# Side-chain preferences of a minibinder on a cupin surface

The surface covered by the binder is a set of β-strands and adjoining loops on a cupin domain-containing protein from Pseudomonadota. The binder has 65 residues and meets this surface with three helices and nearby loops.

Target sequence, possibly one domain of the protein: MSSTIDPLSWDPALDAVIAAPANHRVLFENNRLRVLEVILDPGEEEPVHHHRWPSVFVFDQLKGPIHDIAPDGTQLPPDRDVMLALEGWDGRGCLVVHMAPQPAGRVLNESDLQVHGIRIEMKA

Starting binder sequence: SNYEVFYEFWDSAEEVDEIYQTAIEESKKFGGKYAKHIAAVEKARAEFLAQAAEDERTGRRRFRR

Here is the predicted structure of the unmutated complex.
């Protein structure tokens, strides 16, 4: 099923802030954008959640392995945009990844580094 | 490029740039804690605008409109 078909119709109970509040702290929100601080500790797996808006994700900490997992527990292919960006990153400053809306899933951080960054969700 | 996904969601480079500007302005209110994140967004904005200008010069149409 296409992840981009009508993201605004996705289950609001699975919004990142509602379903994974320990991992998504709202820094700012208005009618045009929502800015989240994102935290995912080593060994932690996020609850199932989605991100319905396109976003600019700005990581100051990110190290693999990171796994995307479907709600049914099936491991998904790595996000291609994140993988390519990370392969080119020297680890200094911030890594910026532009992302389409992401359907419901979980993220597991199998690395020894906390995932940390700011996700800027850009409302339509 | 990585920001290409945005071409499906807005009608013009100006609309996308307005969102970048808002994001940068609001993020600066978080103080120095996020200064390097804001700098990275500013760089991403500049790269997006450079690509949009090149698309205009070469006649490449990327937005749905």
């Amino acid at each position: 099923m296409s992840s981009t078909i009508d993201p605004l119709s996705w289950d609001p109970a699975l919004d990142a802030v509602i379903a994974a509040p320990a991992n998504h702290r709202v820094l700012f929100e208005n009618n045009r954008l929502r800015v989240l601080e994102v935290i995912l500790d080593p060994g932690e797996e996020e609850p199932v959640h989605h991100h319905r808006w396109p976003s600019v994700f700005v990581f100051d900490q990110l190290k693999g392995p990171i796994h995307d997992i479907a709600p049914d527990g099936t491991q998904l292919p790595p996000d291609r945009d994140v993988m390519l960006a990370l392969e080119g990153w020297d680890g200094r400053g911030c890594l910026v990844v532009h992302m389409a809306p992401q359907p419901a899933g979980r993220v597991l951080n199998e690395s020894d580094l906390q995932v940390h960054g700011i996700r800027i969700e850009m409302k339509a | 490029s990585n920001y290409e996904v945005f071409y499906e969601f807005w009608d013009s480079a100006e609309e996308v740039d307005e969102i970048y500007q808002t994001a940068i302005e609001e993020s600066k209110k978080f103080g120095g804690k996020y200064a390097k994140h804001i700098a990275a967004v500013e760089k991403a904005r500049a790269e997006f605008l450079a690509q949009a200008a090149e698309d205009e010069r070469t006649g490449r149409r990327r937005f749905r409109r």

Every structure and binding outcome here is a computational prediction, not an experimental measurement. Each round applies two mutations to the running best, initially the starting binder, and compares the computed interfaces of the two designs. Mutations always refer to the binder, and target residues are marked as such.

## Helices 2 and 3 on the strands

Round 1, E26F/A44G, ranks about the same as the starting binder. In helix 2, E26 rests against target F28, and phenylalanine extends that contact to target L27, V35 and I118. In helix 3, glycine gives up the faint contact of A44 with target V96 and H98. The added nonpolar coverage brings no net gain, possibly because glycine destabilizes its helix.

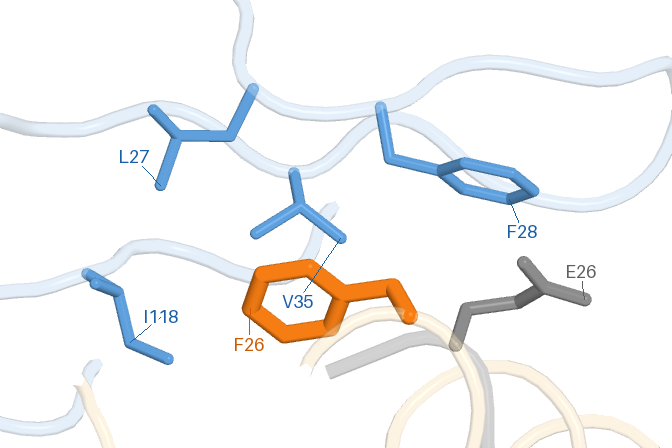
E26F beside target L27, F28, V35 and I118, with the old side chain in gray, the new one in orange and target residues in blue. Dashes in these pictures mark polar contacts in a single prediction; a bond that most other predictions lack is treated as absent in the text.

In round 2, A23R/K36R ranks far worse. A23 sits against target I120 and K36 against target C94, but the variant cannot be placed reliably. A long, charged arginine plausibly fits poorly where a methyl group meets a nonpolar strand, although K36R may share the blame.

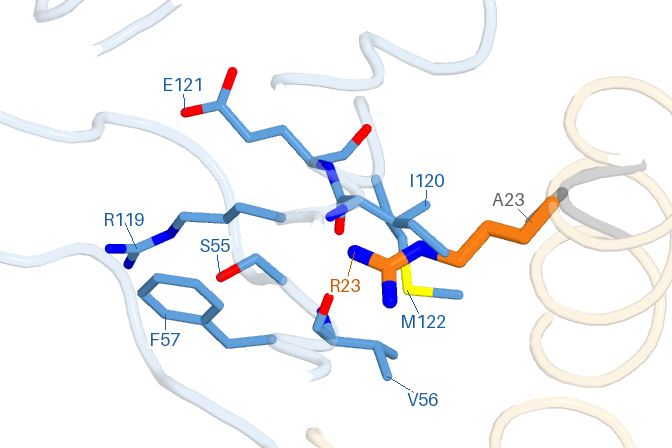
A23R laid onto the earlier pose, near target V56, I120 and M122.

In round 3, H37R/A40I is strongly disfavored by the calculation. H37 lies among target V58, D60, C94 and I118 and hydrogen-bonds to the aspartate, while A40 grazes target V58, C94 and V96. No dependable pose emerges for the variant. Arginine could in principle pair with target D60, but enlarging two residues a helical turn apart may overcrowd the site.

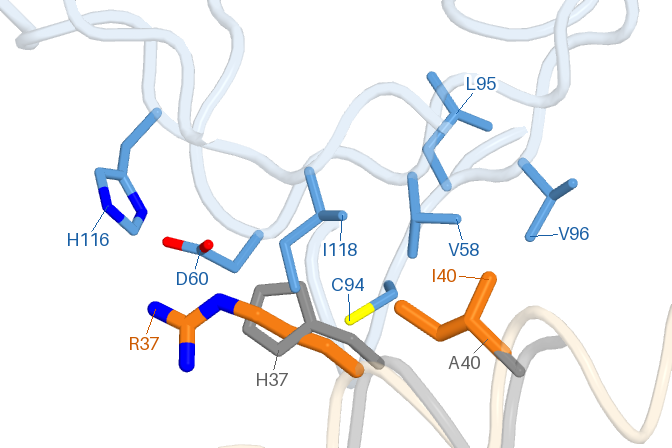
H37R/A40I laid onto the earlier pose, near target V58, D60, C94, V96 and I118.

## The N-terminal contacts and the neighboring strands

Round 4 introduces N2V/E18F, with no appreciable change in rank. N2 hydrogen-bonds to the side chain and backbone of target H98, which valine only brushes. F18 replaces a salt bridge to target R32 with simple packing against it. Neither polar interaction therefore seems essential.

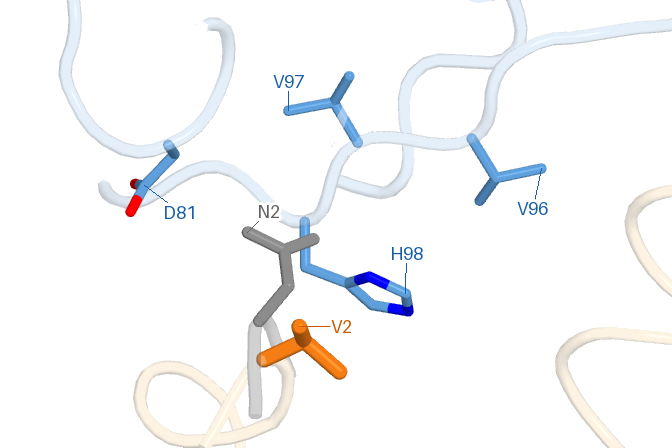
N2V with target D81, V96, V97 and H98.

F6I/E26L, in round 5, is predicted to bind more weakly. The F6 ring in helix 1 spans target P54, S55, V56, H98 and M122, whereas isoleucine reaches only the histidine. L26 keeps the contact with target F28, and elsewhere Y34 loses its hydrogen bond to target E37. The shrunken footprint at position 6 is the likelier cause.

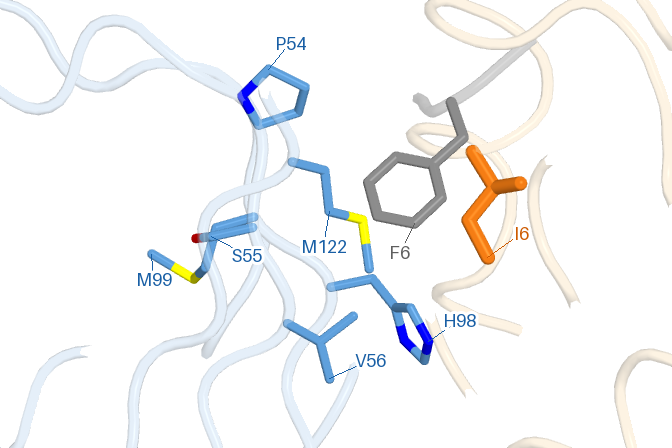
F6I with target P54, S55, V56, H98 and M122.

In round 6, K36Y/A44H is expected to hurt. Y36 retains target C94 and adds packing and a hydrogen bond to the backbone of target G93, while H44 meets target V96 more fully than alanine does. However, N2 loses part of its hold on target H98, and F6 leaves target P54. Extra bulk on helix 3 may thus disturb the seating of helix 1.

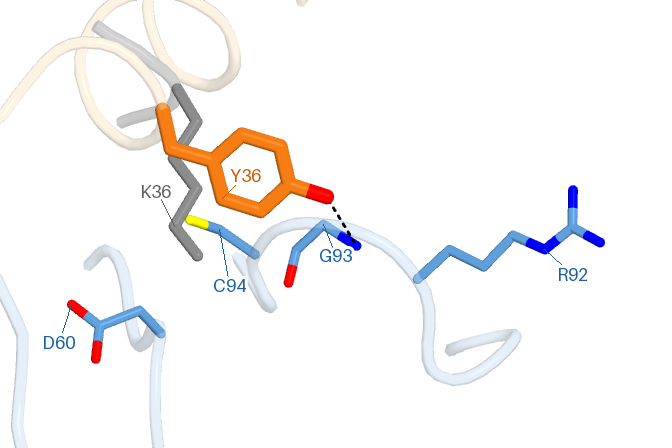
K36Y with target D60, R92, G93 and C94.

Round 7, E26V/V41L, comes out level with the running best. V26 stays against target F28, and L41 turns a marginal approach to target V58 and I120 into steady packing. The contacts do not explain why this fuller fit earns nothing.

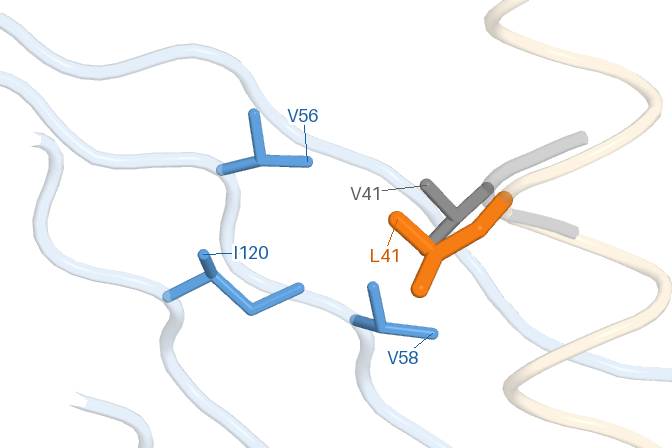
V41L with target V56, V58 and I120.

In round 8, N2I/S27L ranks better and becomes the running best. I2 trades the hydrogen bonds to target H98 for packing along target D81, H98, M99 and A100, and its backbone hydrogen-bonds to the aspartate. S27 scarcely reaches target I120, whereas leucine settles against target I118. Nearby, I19 gains target L33 and T22 gains target F28, though V5 and F30 lose some contact. Covering nonpolar surface with aliphatic side chains plausibly accounts for the gain, but neither mutation is tested alone.

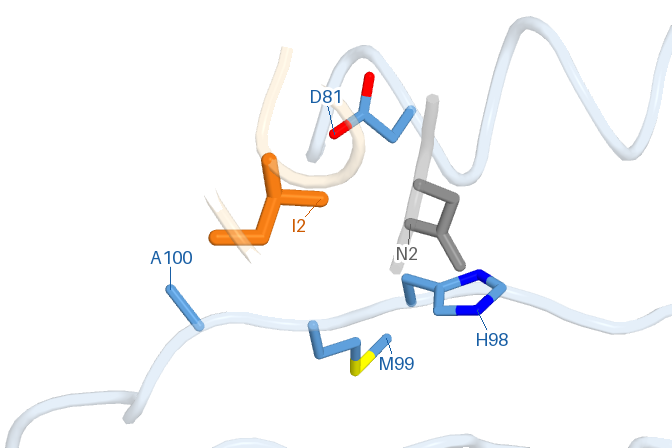
N2I with target D81, H98, M99 and A100, the old binder laid onto the new pose.

## The nonpolar center and its charged rim

Round 9 adds L27R/R64E to that design and ranks far worse. Binder L27 loses its contact with target I118, and the arginine finds no lasting partner. E64 gives up a glancing contact with target A124, and the binder adopts a different pose. Since position 64 is peripheral, the cost of placing a charge against nonpolar strands is the more probable explanation.

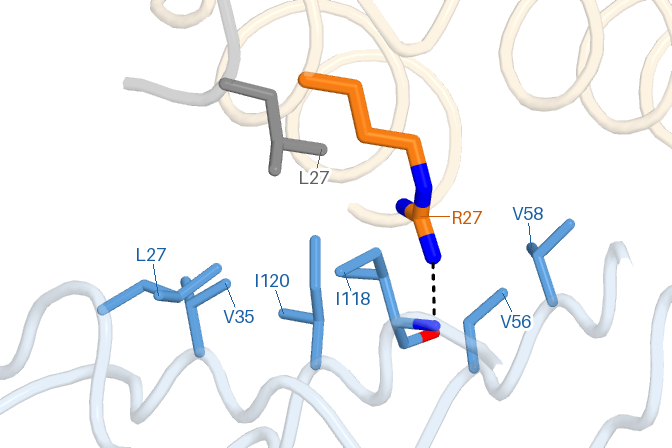
Binder L27R with target L27, V35, V58, I118 and I120.

Y34N/A40L is predicted in round 10 to bind much more weakly. In the running best, Y34 lies across target L27, E37 and I118 and hydrogen-bonds to the glutamate, while A40 contacts target C94. The variant's placement is too uncertain to interpret. Asparagine is probably too short to replace the ring, and leucine may not fit the space that alanine occupies.

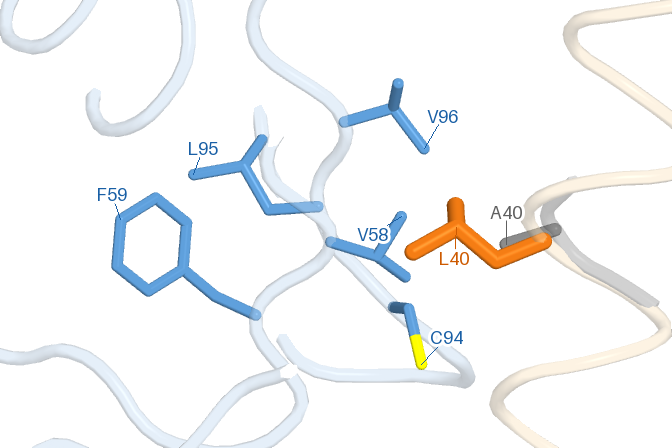
A40L laid onto the earlier pose, near target V58, C94 and V96.

With E26D/K33L in round 11, the ranking is essentially unchanged. The shorter aspartate still reaches target F28. K33 only skims target E37, and leucine makes no persistent contact, so neither original side chain appears to contribute much.

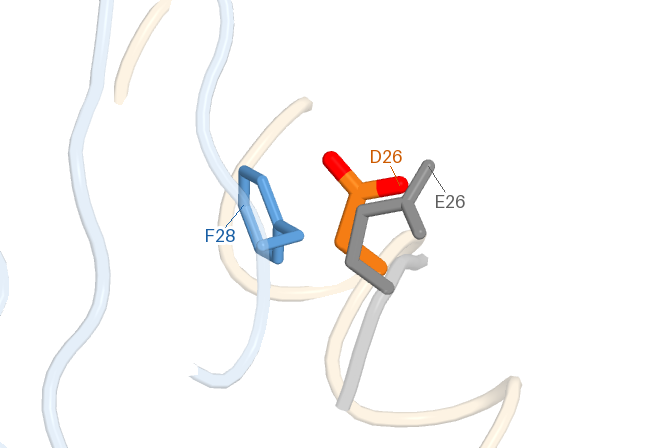
E26D beside target F28.

Round 12, W10F/H37F, is favored by the calculation, and both mutations join N2I/S27L in the running best. F10 keeps the tryptophan's contacts with target P54, M122 and A124, releasing target K123. F37 forfeits the hydrogen bond to target D60 but retains the histidine's packing partners and adds target H116 and G117. Meanwhile, K36 forms a salt bridge with target D60. A phenyl ring may suit this largely nonpolar site while lysine satisfies the carboxylate, although the gain cannot be assigned to either mutation.

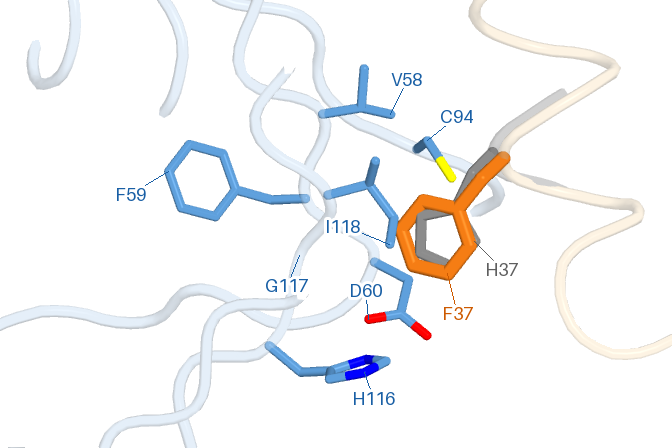
H37F with target V58, D60, C94, H116, G117 and I118.

In round 13, L27R/F30I is expected to hurt severely. The binder shifts to another pose, in which R27, no longer at target I118, forms a salt bridge with target E37, touches target I39 and approaches the like charge of target R25. F30 lies on target L27, but isoleucine merely grazes target R25. As in round 9, arginine at position 27 seems incompatible with the original seating, even with a salt bridge on offer.

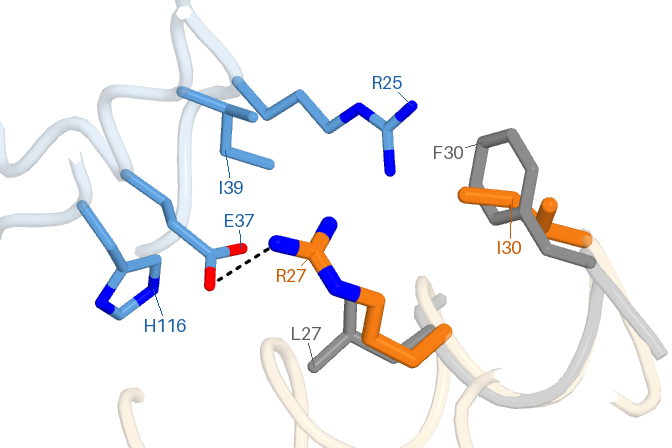
L27R/F30I with target R25, E37, I39 and H116, the old binder laid onto the new pose.

## Around helix 1 and the aromatic face of helix 3

Round 14, F10D/T22L, ranks worse. Aspartate loses the ring's contacts with target P54, M122 and A124, and L22 keeps target L33 but not target F28. Helix 1 also loosens, with Y3 and F6 leaving target H98 and F6 leaving target V56. These losses suggest that a nonpolar ring at position 10 helps seat the whole segment, though T22L may contribute.

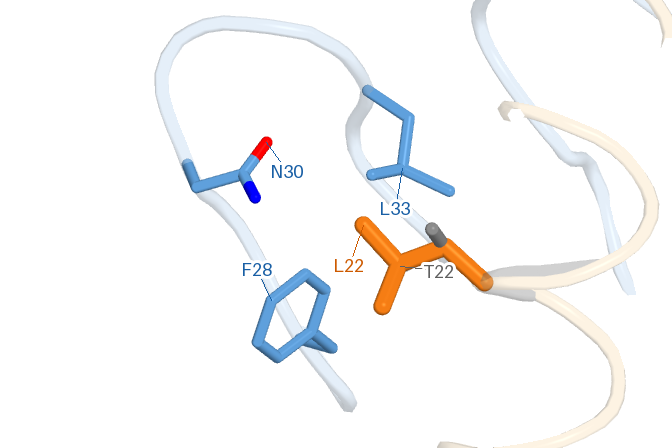
T22L with target F28, N30 and L33.

I2P/F37H, in round 15, ranks alongside the running best and is not carried forward. Proline contacts target H98 as isoleucine does. The restored histidine regains its hydrogen bond to target D60, while contacts with target H116 and G117 and the K36 salt bridge disappear. The two arrangements may be nearly equivalent, which cautions against crediting round 12 to H37F alone.

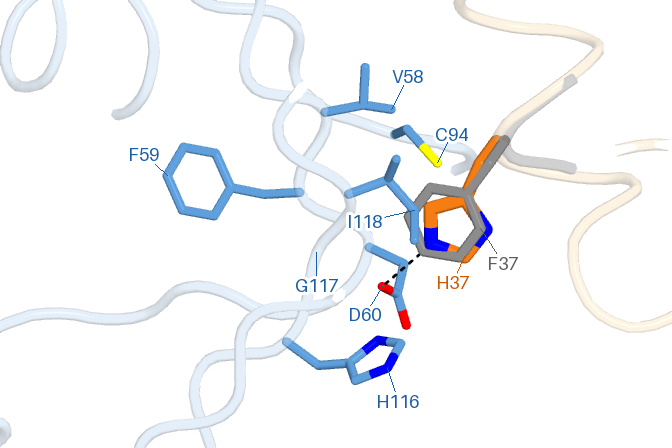
F37H with target V58, D60, C94, H116, G117 and I118.

In round 16, V5M/R61Y is neither favored nor disfavored by the calculation. Methionine keeps the valine's contacts with target P54 and A100 and extends to target H98 and M99. Position 61 has no stable partner as either residue. As in round 7, more contact does not translate into a better rank.

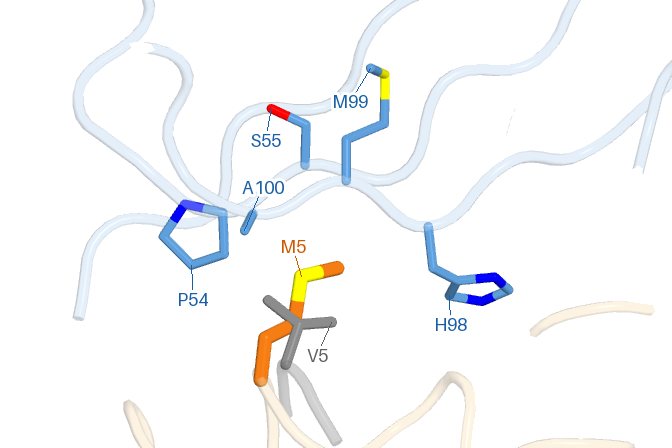
V5M with target P54, H98, M99 and A100.

In round 17, V16F/Y34R is heavily disfavored. F16 makes firmer contact with target M122 than valine does. R34 forms a salt bridge with target E37 but abandons the tyrosine's packing against target L27 and I118, and binder L27 also loses target I118. An ion pair is apparently a poor substitute for this nonpolar cluster.

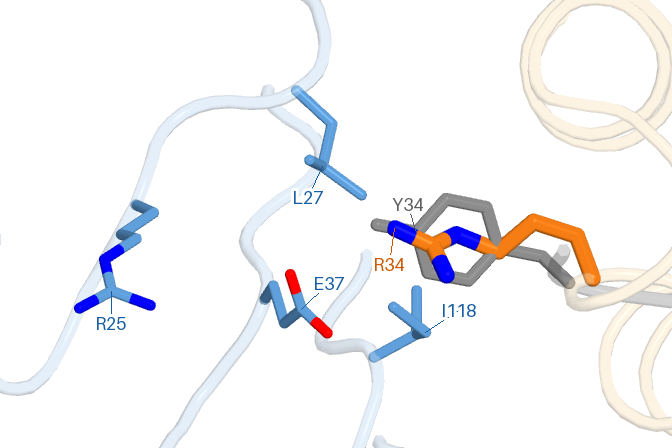
Y34R, from V16F/Y34R, with target R25, L27, E37 and I118.

Round 18, E26D/Y34R, ranks far worse. D26 retains target F28, but R34 loses the tyrosine's contacts and sits near the positive charge of target R25. Binder L27 again parts from target I118. Because E26D is tolerated in round 11, Y34R is the probable cause.

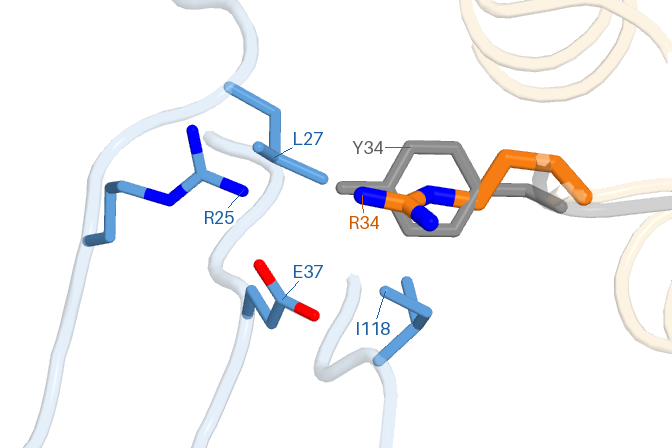
Y34R, from E26D/Y34R, with target R25, L27, E37 and I118.

## The interface as a whole

The best design of the series is that of round 12, which carries N2I/W10F/S27L/H37F. It ranks far better than the starting binder, and its interface is modelled with confidence.

Final binder sequence: SIYEVFYEFFDSAEEVDEIYQTAIEELKKFGGKYAKFIAAVEKARAEFLAQAAEDERTGRRRFRR

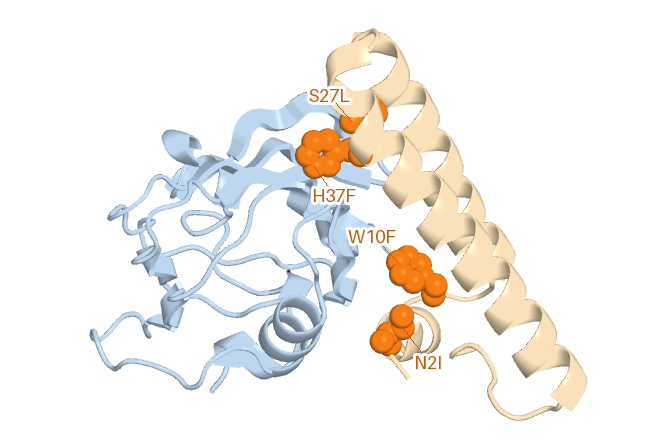
The final complex, with the target in pale blue, the binder in pale orange and the side chains that differ from the start as orange spheres.

The predictions favor a broad nonpolar face built on two groups of binder residues. In the first, aromatic rings at positions 6 and 10 together cover target P54, V56, H98 and M122. In the second, L27, Y34 and F37 converge on target I118, with the tyrosine also hydrogen-bonding to target E37. Histidine appears acceptable at position 37, and in either case target D60 has a polar partner, H37 or K36. Alanine appears the safest choice at positions 23 and 40, whereas positions 2 and 26 accept varied side chains.

Although paired mutations limit attribution, the predictions argue against arginine at positions 23, 27, 34 and 37, against bulk at position 40, and against removing the rings at positions 6, 10 and 34. They favor keeping the nonpolar strands covered over gaining a salt bridge at the expense of that packing.